# Fitting a nanobody to a strand edge and a helix

How does a binder grip a surface that is partly greasy and partly polar? This site on a bacterial lumazine-binding protein sets a helix with nonpolar side chains beside a strand whose backbone offers hydrogen bonds, with aspartates and arginines close by. A nanobody has to cover the nonpolar groups without stranding the polar ones away from water.

Target sequence: MSTDPRFSEIVAALGLYFDGLYHSDTEKLGQLFHPQAIYACGTEGSLTHMTMDAYLPMVAKRPSPASRDEPRSDRILSIEFAGPVTAFARAECAIGPKRFTDLLSFIRLDGRWRLIAKVFHFDLEAQAA

Starting nanobody: QVQLQESGGGLVQAGGSLRLSCTASGRTSSLYSMGWFRQAPGKEREFVATVRWSGGSTDYADSVKGRFTISRDNAKNTVYLQMNSLKPEDTAVYYCAAYYAQVTNYEKYAAYWGQGTQVTVSS

Predicted starting complex, target first:
């Protein structure tokens, strides 16, 4: 069996993603997201669409899951590749009552993987107060 | 990044015991879990055990349940594998692995691997 180093690279990028969201760490998220990345969701019946100039400040303003000592429920469901510079991951995480299923597209540019699209669904759960 | 260093391997007679250690260094604060795999010559690498960093929940391969115990010491960034009632079939290189999240595939989605430590069980 051969180990594909691209799996470990995407796993590391997902680690930055999960940790960045958990701590509302926009420095980590900014390192990961391409500046032209899109954020999109249709769960509530209309398009929510943001560029990084809107998304990252939103993350910075909210209380982090870490500040509420929320349990970590991050999960890597799958990682797929299309050629040497394109990847797609399915992941789960939670922020407050929202349980996210994230469809994350990555491109490799200048020797590093950048998240270029976050398209997601969320479900609402009753909060344990 | 995170580096993993295993220790504690060696030669032991069947029925004996060994304790493996794996110490994580570097940016370890984001680790979710750590675990062990093993690979015998000519065979595929197989899962042995994992332990969650927070809360300490564990998972084991059926072949080692009741004989092996995984534990962790968060202050030392170390996980241990206590191997009792060793059999010649346990002979393998044992590898430490670390994870950033719950995963659907322990081997494919490990974030880091150690270099391995040899365990040889003689009959």
């Amino acid at each position: 069996m051969s180990t594909d180093p691209r799996f470990s690279e995407i796993v590391a990028a997902l680690g930055l993603y999960f940790d960045g969201l958990y701590h509302s760490d926009t420095e980590k998220l900014g390192q990961l997201f391409h500046p032209q990345a899109i954020y999109a969701c249709g769960t509530e019946g209309s398009l929510t669409h943001m560029t990084m100039d809107a998304y990252l400040p939103m993350v910075a303003k909210r209380p982090s899951p870490a500040s509420r000592d929320e349990p970590r429920s991050d999960r890597i469901l799958s990682i797929e590749f299309a050629g040497p510079v394109t990847a797609f991951a399915r992941a789960e995480c939670a922020i407050g009552p929202k349980r996210f299923t994230d469809l994350l597209s990555f491109i490799r540019l200048d020797g590093r993987w950048r998240l270029i699209a976050k398209v997601f669904h969320f479900d609402l759960e009753a909060q344990a107060a | 990044q995170v580096q993993l260093q295993e220790s504690g391997g060696g030669l032991v007679q069947a029925g004996g015991s060994l304790r493996l250690s794996c110490t994580a260094s570097g940016r370890t604060s984001s680790l979710y879990s750590m675990g062990w795999f093993r690979q015998a010559p000519g065979k595929e690498r197989e899962f042995v055990a994992t332990v969650r960093w927070s809360g300490g929940s564990t998972d084991y391969a059926d072949s080692v349940k009741g004989r092996f115990t995984i534990s962790r010491d968060n202050a030392k960034n170390t996980v241990y594998l206590q191997m009792n009632s060793l059999k010649p079939e346990d002979t393998a290189v044992y590898y430490c692995a670390a994870y950033y999240a719950q995963v659907t595939n322990y081997e494919k989605y490990a974030a880091y691997w150690g270099q391995g430590t040899q365990v040889t069980v003689s009959s």

Every structure and binding outcome here is a computer prediction, not a measurement. Numbering runs sequentially along each chain rather than following an antibody scheme.

The starting design, our first lead, makes most of its contacts through CDR3, the third binding loop. Its Q102 and T104 pair backbone to backbone with the target around D74 and I76, while its Y100, A101, V103, K108 and Y109 rest against the helix and strand. From CDR1 and CDR2, S30 and R52 add hydrogen bonds. Every replacement is made in the nanobody and judged against the current lead.

## 1. What does reversing a CDR3 charge with K108→E do?

Result: Predicted binding is about the same, and the lead stays.

Glutamate leans on target F7 just as lysine does, although binder Y109 loses contact with target V11. The ring of F7 probably meets the carbon stem both side chains share, leaving the charge unimportant.

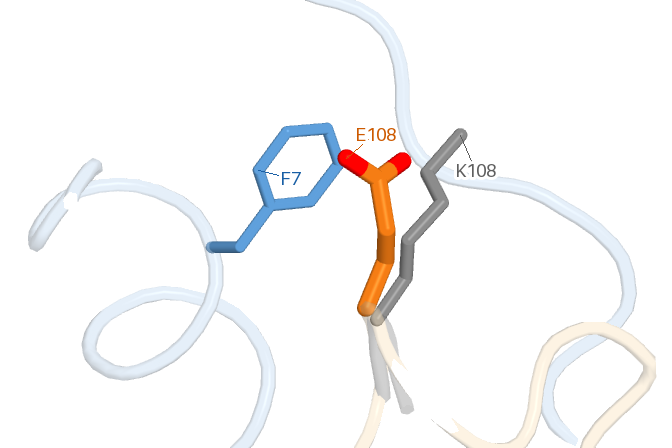
K108→E beside target F7, with the old side chain gray, the new one orange and target residues blue. Here and below, any dashes link polar atoms that lie close in one sampled model; a bond that most other predictions lack is treated as absent in the text.

## 2. How does E107→W in CDR3 fare?

Result: It is predicted to diminish binding sharply and is dropped.

Binder E107 has no stable target contact, yet with tryptophan the nanobody cannot be placed reliably. No lost contact explains this; the large ring may crowd the target or reshape the loop.

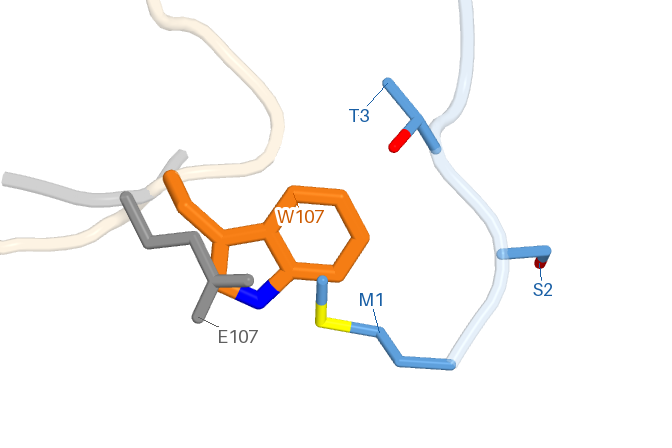
E107→W overlaid on the lead's pose, near target M1, S2 and T3.

## 3. What about S30→Q in CDR1 with T104→W in CDR3?

Result: The pair is predicted to diminish binding greatly, so neither is kept.

In the lead, S30 hydrogen-bonds to target D19, and T104 to the backbone of target I76 and L77. The variant has no dependable pose. Both replacements enlarge a small side chain at the interface, and either could be responsible.

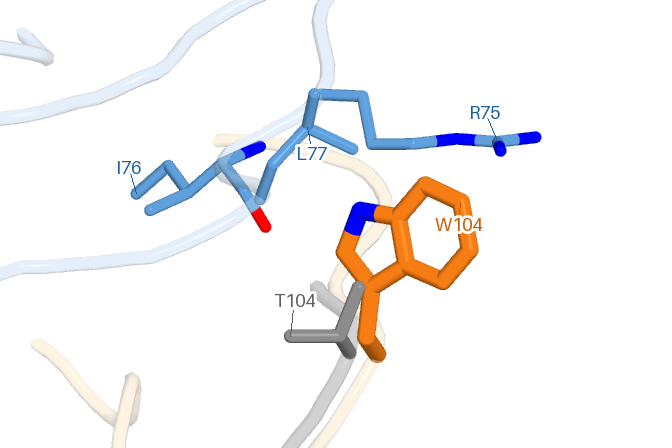
T104→W overlaid on the lead's pose, beside target R75, I76 and L77.

## 4. What happens when CDR3 takes T104→E and N105→D?

Result: Modelled binding hardly moves, and the lead is unchanged.

Binder E104 forms a salt bridge with target R75 and keeps the backbone pairing with I76, while binder D105 stays out of steady contact. However, threonine's hydrogen bond to target L77 disappears, as does binder Y109's contact with target V11. Gains and losses may cancel.

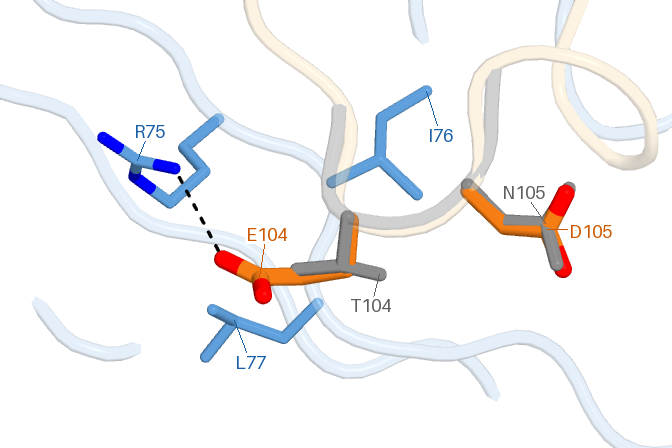
T104→E and N105→D with target R75, I76 and L77.

## 5. How do R27→G in CDR1 and T104→I combine?

Result: Together they are predicted to diminish binding and are set aside.

Glycine gives up a faint contact with target L16. Isoleucine only grazes the target strand, without threonine's hydrogen bonds, and binder Y109 comes off target I76. A looser fit along the strand is one plausible cause, a more flexible CDR1 another.

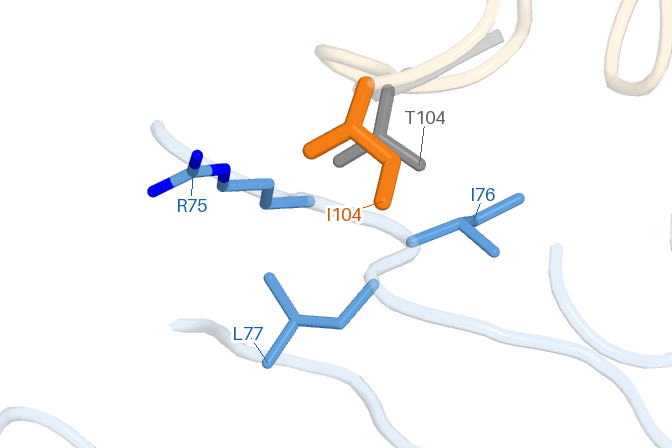
T104→I next to target R75, I76 and L77.

## 6. What does Y32→I do in CDR1?

Result: Isoleucine is predicted to diminish binding, so tyrosine stays.

Binder Y32 brushes target R72, whereas the shorter isoleucine makes no lasting contact. Aromatic rings often sit favorably against arginine, which may matter here, though so light a contact is only a partial explanation.

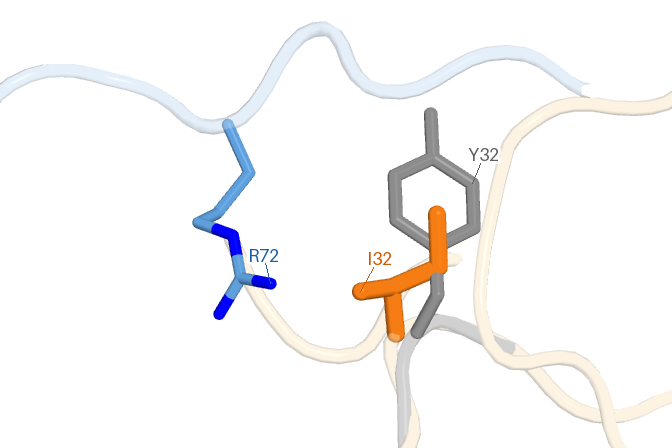
Y32→I near target R72.

## 7. What comes of T104→P with Y109→F in CDR3?

Result: This pair is predicted to boost binding, and the variant becomes the current lead.

Binder F109 still nestles against target F7, I76 and I79, but gives up contacts with V11 and S78 and the hydrogen bond to I79. Proline, which has no backbone NH, loses threonine's hydrogen bonds and just skims target I76 and L77. Binder S30 gains packing against target D19.

Phenylalanine may suit the nonpolar patch, or proline may stiffen the loop in a useful shape. Neither can be credited alone.

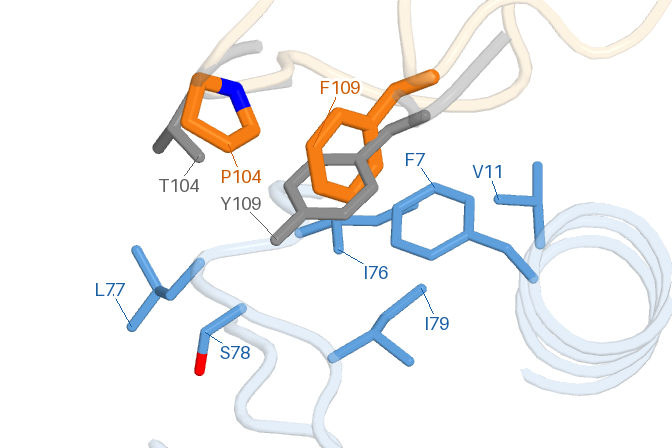
Y109→F and T104→P among target F7, V11, I76, L77, S78 and I79.

## 8. What is the effect of F109→L?

Result: Leucine is predicted to diminish binding severely; F109 is retained.

The lead's phenyl ring spans target F7, I76 and I79, and without it no convincing pose emerges. Leucine is also hydrophobic, so the patch seems to call for the ring's size and flatness too.

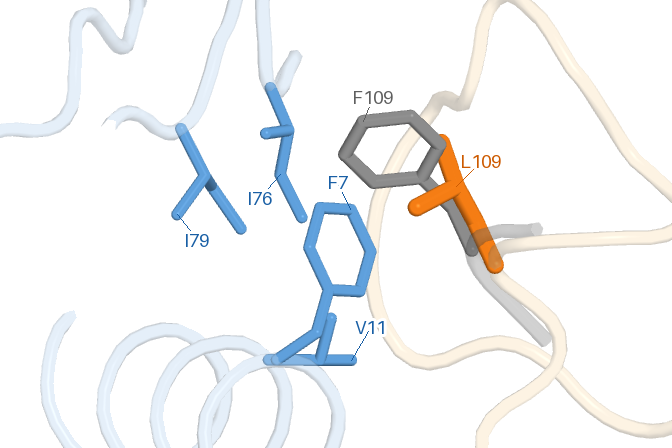
F109→L overlaid on the lead's pose, with target F7, V11, I76 and I79.

## 9. How about Y32→W in CDR1 with Y100→G in CDR3?

Result: Predicted binding is greatly diminished, and both are discarded.

In the lead, Y32 lightly meets target R72 and D74, and Y100 lies over target G15. The variant cannot be positioned with confidence. Glycine removes the ring covering the helix while tryptophan adds bulk by the target loop, and their effects cannot be separated.

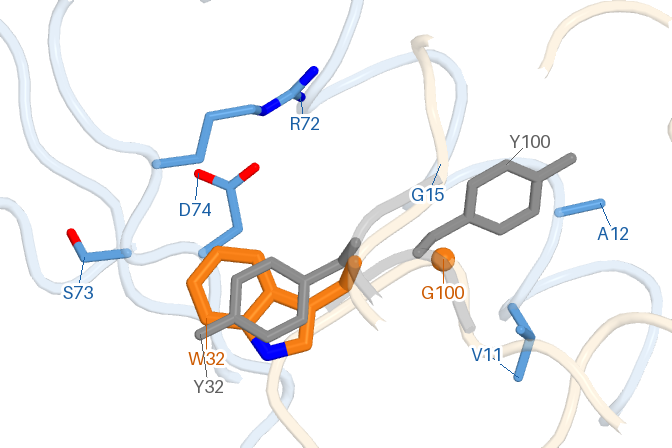
Y32→W and Y100→G overlaid on the lead's pose, with target V11, A12, G15 and R72 to D74.

## 10. What does R52→S do in CDR2?

Result: Serine is predicted to boost binding and joins P104 and F109 in the current lead.

Arginine's hydrogen bond to the backbone of target R72 is lost, and serine makes no steady contact of its own. Binder Q102, however, gains a hydrogen bond to the backbone of target S73. Removing a long, positive side chain near a target arginine may ease repulsion or let CDR3 settle.

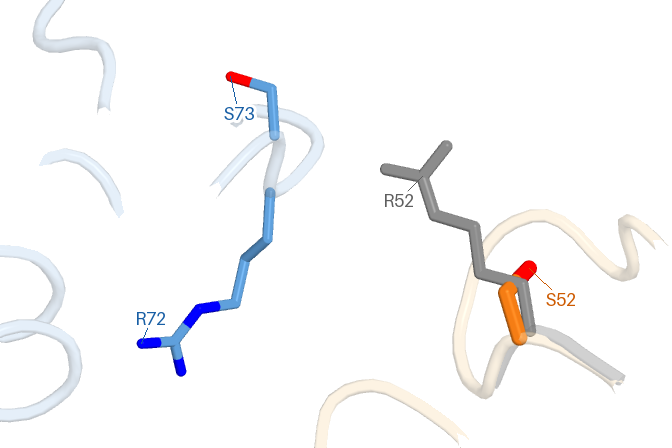
R52→S beside target R72 and S73.

## 11. How does CDR1 respond to S29→P?

Result: The replacement is predicted to diminish binding steeply and is not kept.

Binder S29 only grazes target D19 and R72, yet proline leaves the complex without a reliable pose. Such slight contacts hardly explain the loss; proline's restricted backbone may distort CDR1.

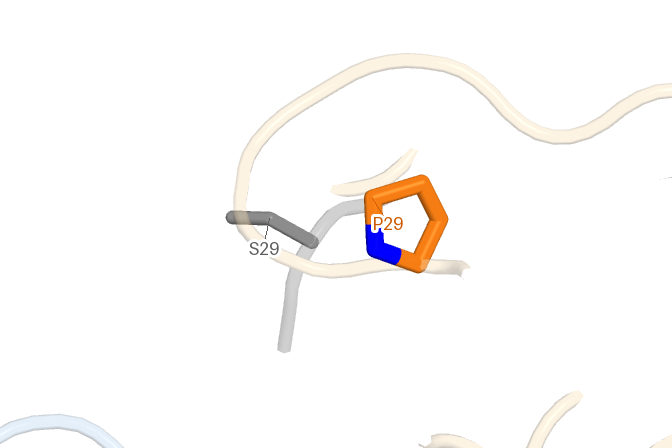
S29→P, with no target residue close enough to be drawn.

## 12. What does F109→L do with S52 in place?

Result: Again it is predicted to diminish binding greatly, and the lead stands.

With the ring gone from target F7, I76 and I79, the pose is once more uncertain. The CDR2 change apparently does not make up for a smaller side chain on this patch.

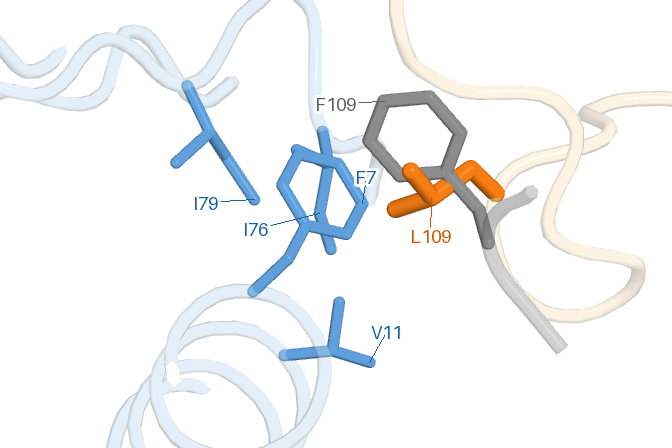
F109→L with target F7, V11, I76 and I79.

## 13. And F109→M?

Result: Methionine is predicted to diminish binding heavily, so phenylalanine remains.

Binder M109 holds on to target I79 but loses F7 and I76. The nanobody shifts, and its Q102 no longer bonds to target S73. As with leucine, a nonaromatic chain seems unable to bridge helix and strand as the ring does.

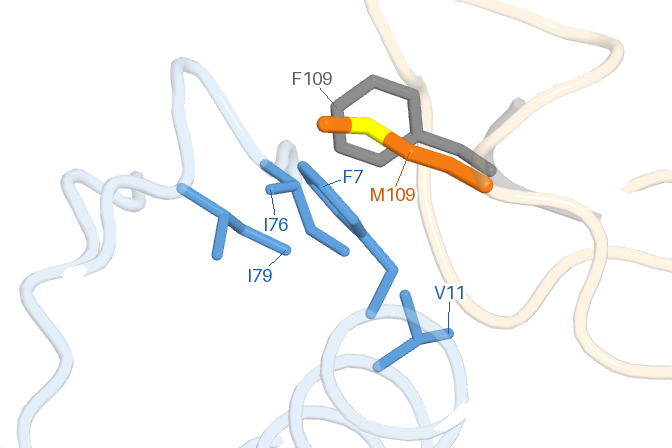
F109→M with target F7, V11, I76 and I79.

## 14. What follows from Q102→E and V103→W in CDR3?

Result: The two are predicted to diminish binding drastically, and neither carries forward.

Binder Q102 hydrogen-bonds to target R75 and the backbone of S73, D74 and I76, while binder V103 just reaches I76. The variant finds no trustworthy pose. Glutamate could attract R75, but its side chain lacks glutamine's hydrogen-bond donor, and tryptophan may obstruct the strand pairing. Either could account for the drop.

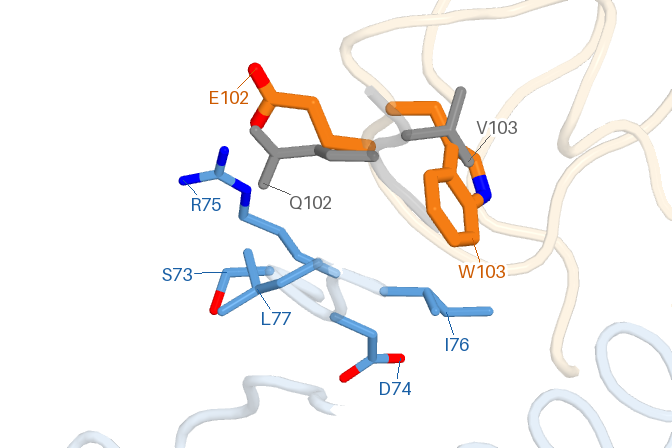
Q102→E and V103→W along target S73 to L77.

## 15. What do S30→E in CDR1 and Y100→E in CDR3 bring?

Result: Expected binding is sharply diminished, leaving the lead as it is.

In the lead, S30 sits against target D19, and Y100 covers target V11, A12 and G15. The variant has no well-defined pose. One glutamate would face a like charge and the other a nonpolar surface, so both are suspects.

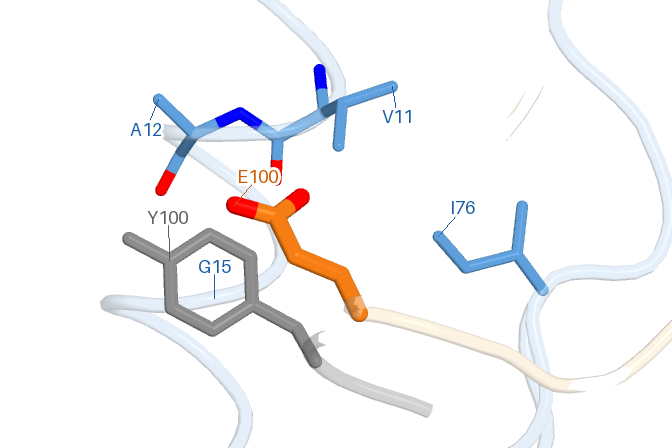
Y100→E overlaid on the lead's pose, with target V11, A12, G15 and I76.

## 16. How does S29→H fare in CDR1?

Result: Histidine is predicted to diminish binding by a wide margin and is dropped.

It brushes target D19 and K28 instead of D19 and R72, and binder Q102 loses its bond to target S73. Taken with the proline result, this suggests that a small, adaptable residue here helps the loops sit properly.

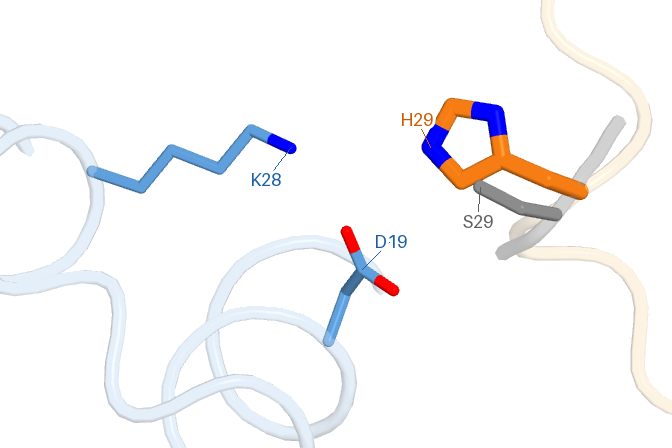
S29→H near target D19 and K28.

## 17. What does R27→K do in CDR1?

Result: Binding is predicted to stay about level, and the lead keeps arginine.

Neither side chain makes steady contact with the target in this setting. Both are long and positive, so the interface probably notices little difference.

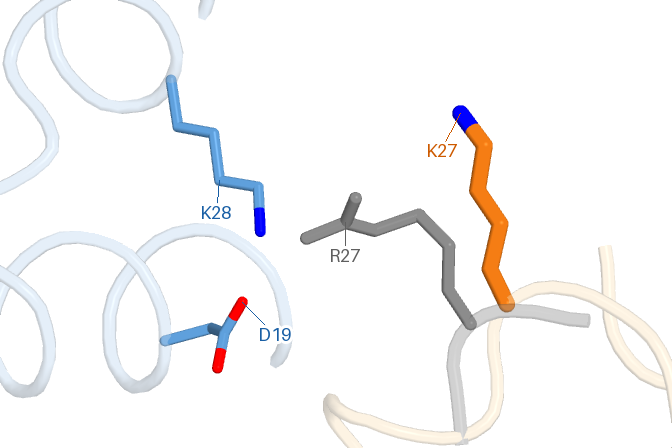
R27→K with target D19 and K28.

## 18. What happens with Y100→T in CDR3?

Result: Threonine is predicted to diminish binding greatly, so Y100 stays.

It still meets target G15 and adds a hydrogen bond to the backbone of V11, but loses tyrosine's packing on V11 and A12. Elsewhere, binder S29 bonds to target D19, and binder F109 and A111 reach target S78 and V11, respectively. These gains apparently cannot replace a broad ring lying over the helix's small side chains.

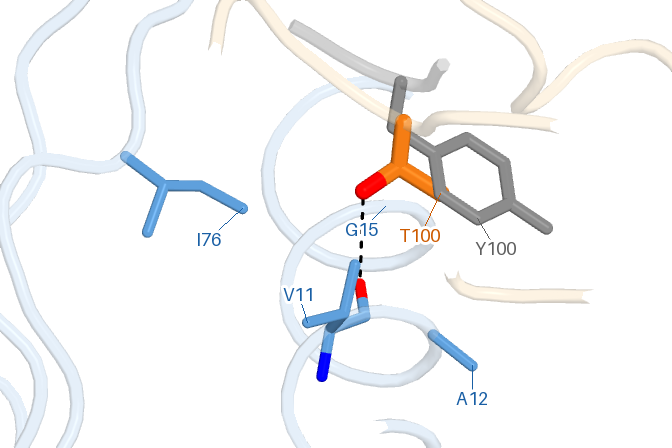
Y100→T with target V11, A12, G15 and I76.

## What this target wants from a binder

The best design carries R52→S, T104→P and Y109→F, which together are predicted to boost binding greatly over the start.

Final nanobody: QVQLQESGGGLVQAGGSLRLSCTASGRTSSLYSMGWFRQAPGKEREFVATVSWSGGSTDYADSVKGRFTISRDNAKNTVYLQMNSLKPEDTAVYYCAAYYAQVPNYEKFAAYWGQGTQVTVSS

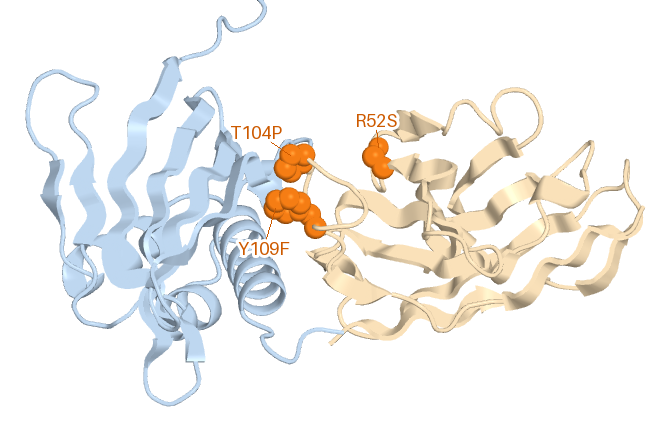
The final complex, with the target pale blue, the binder pale orange and the side chains changed by R52→S, T104→P and Y109→F as orange spheres.

The predictions favor aromatic rings on either side of a hydrogen-bonded stretch of CDR3. Binder Y100 covers target V11, A12 and G15, and binder F109 bridges target F7, I76 and I79. Between them, the binder's small A101 tucks against target F18 and the strand, while its Q102 bonds to target R75 and the nearby backbone, though neither position is tested alone.

Around that core, the models prefer a binder with serine at 29 and 52 and with Y32, whose ring ends up against target R72. Binder position 108 accepts either charge, and 104 accepts proline, at least alongside F109.

The predictions argue against nonaromatic residues at binder positions 100 and 109, proline or histidine at 29, and tryptophan at 107. Paired replacements also cast doubt on extra bulk at 30 and tryptophan at 103 or 104. At this site, well-fitted rings appear to count for more than simply adding hydrogen bonds.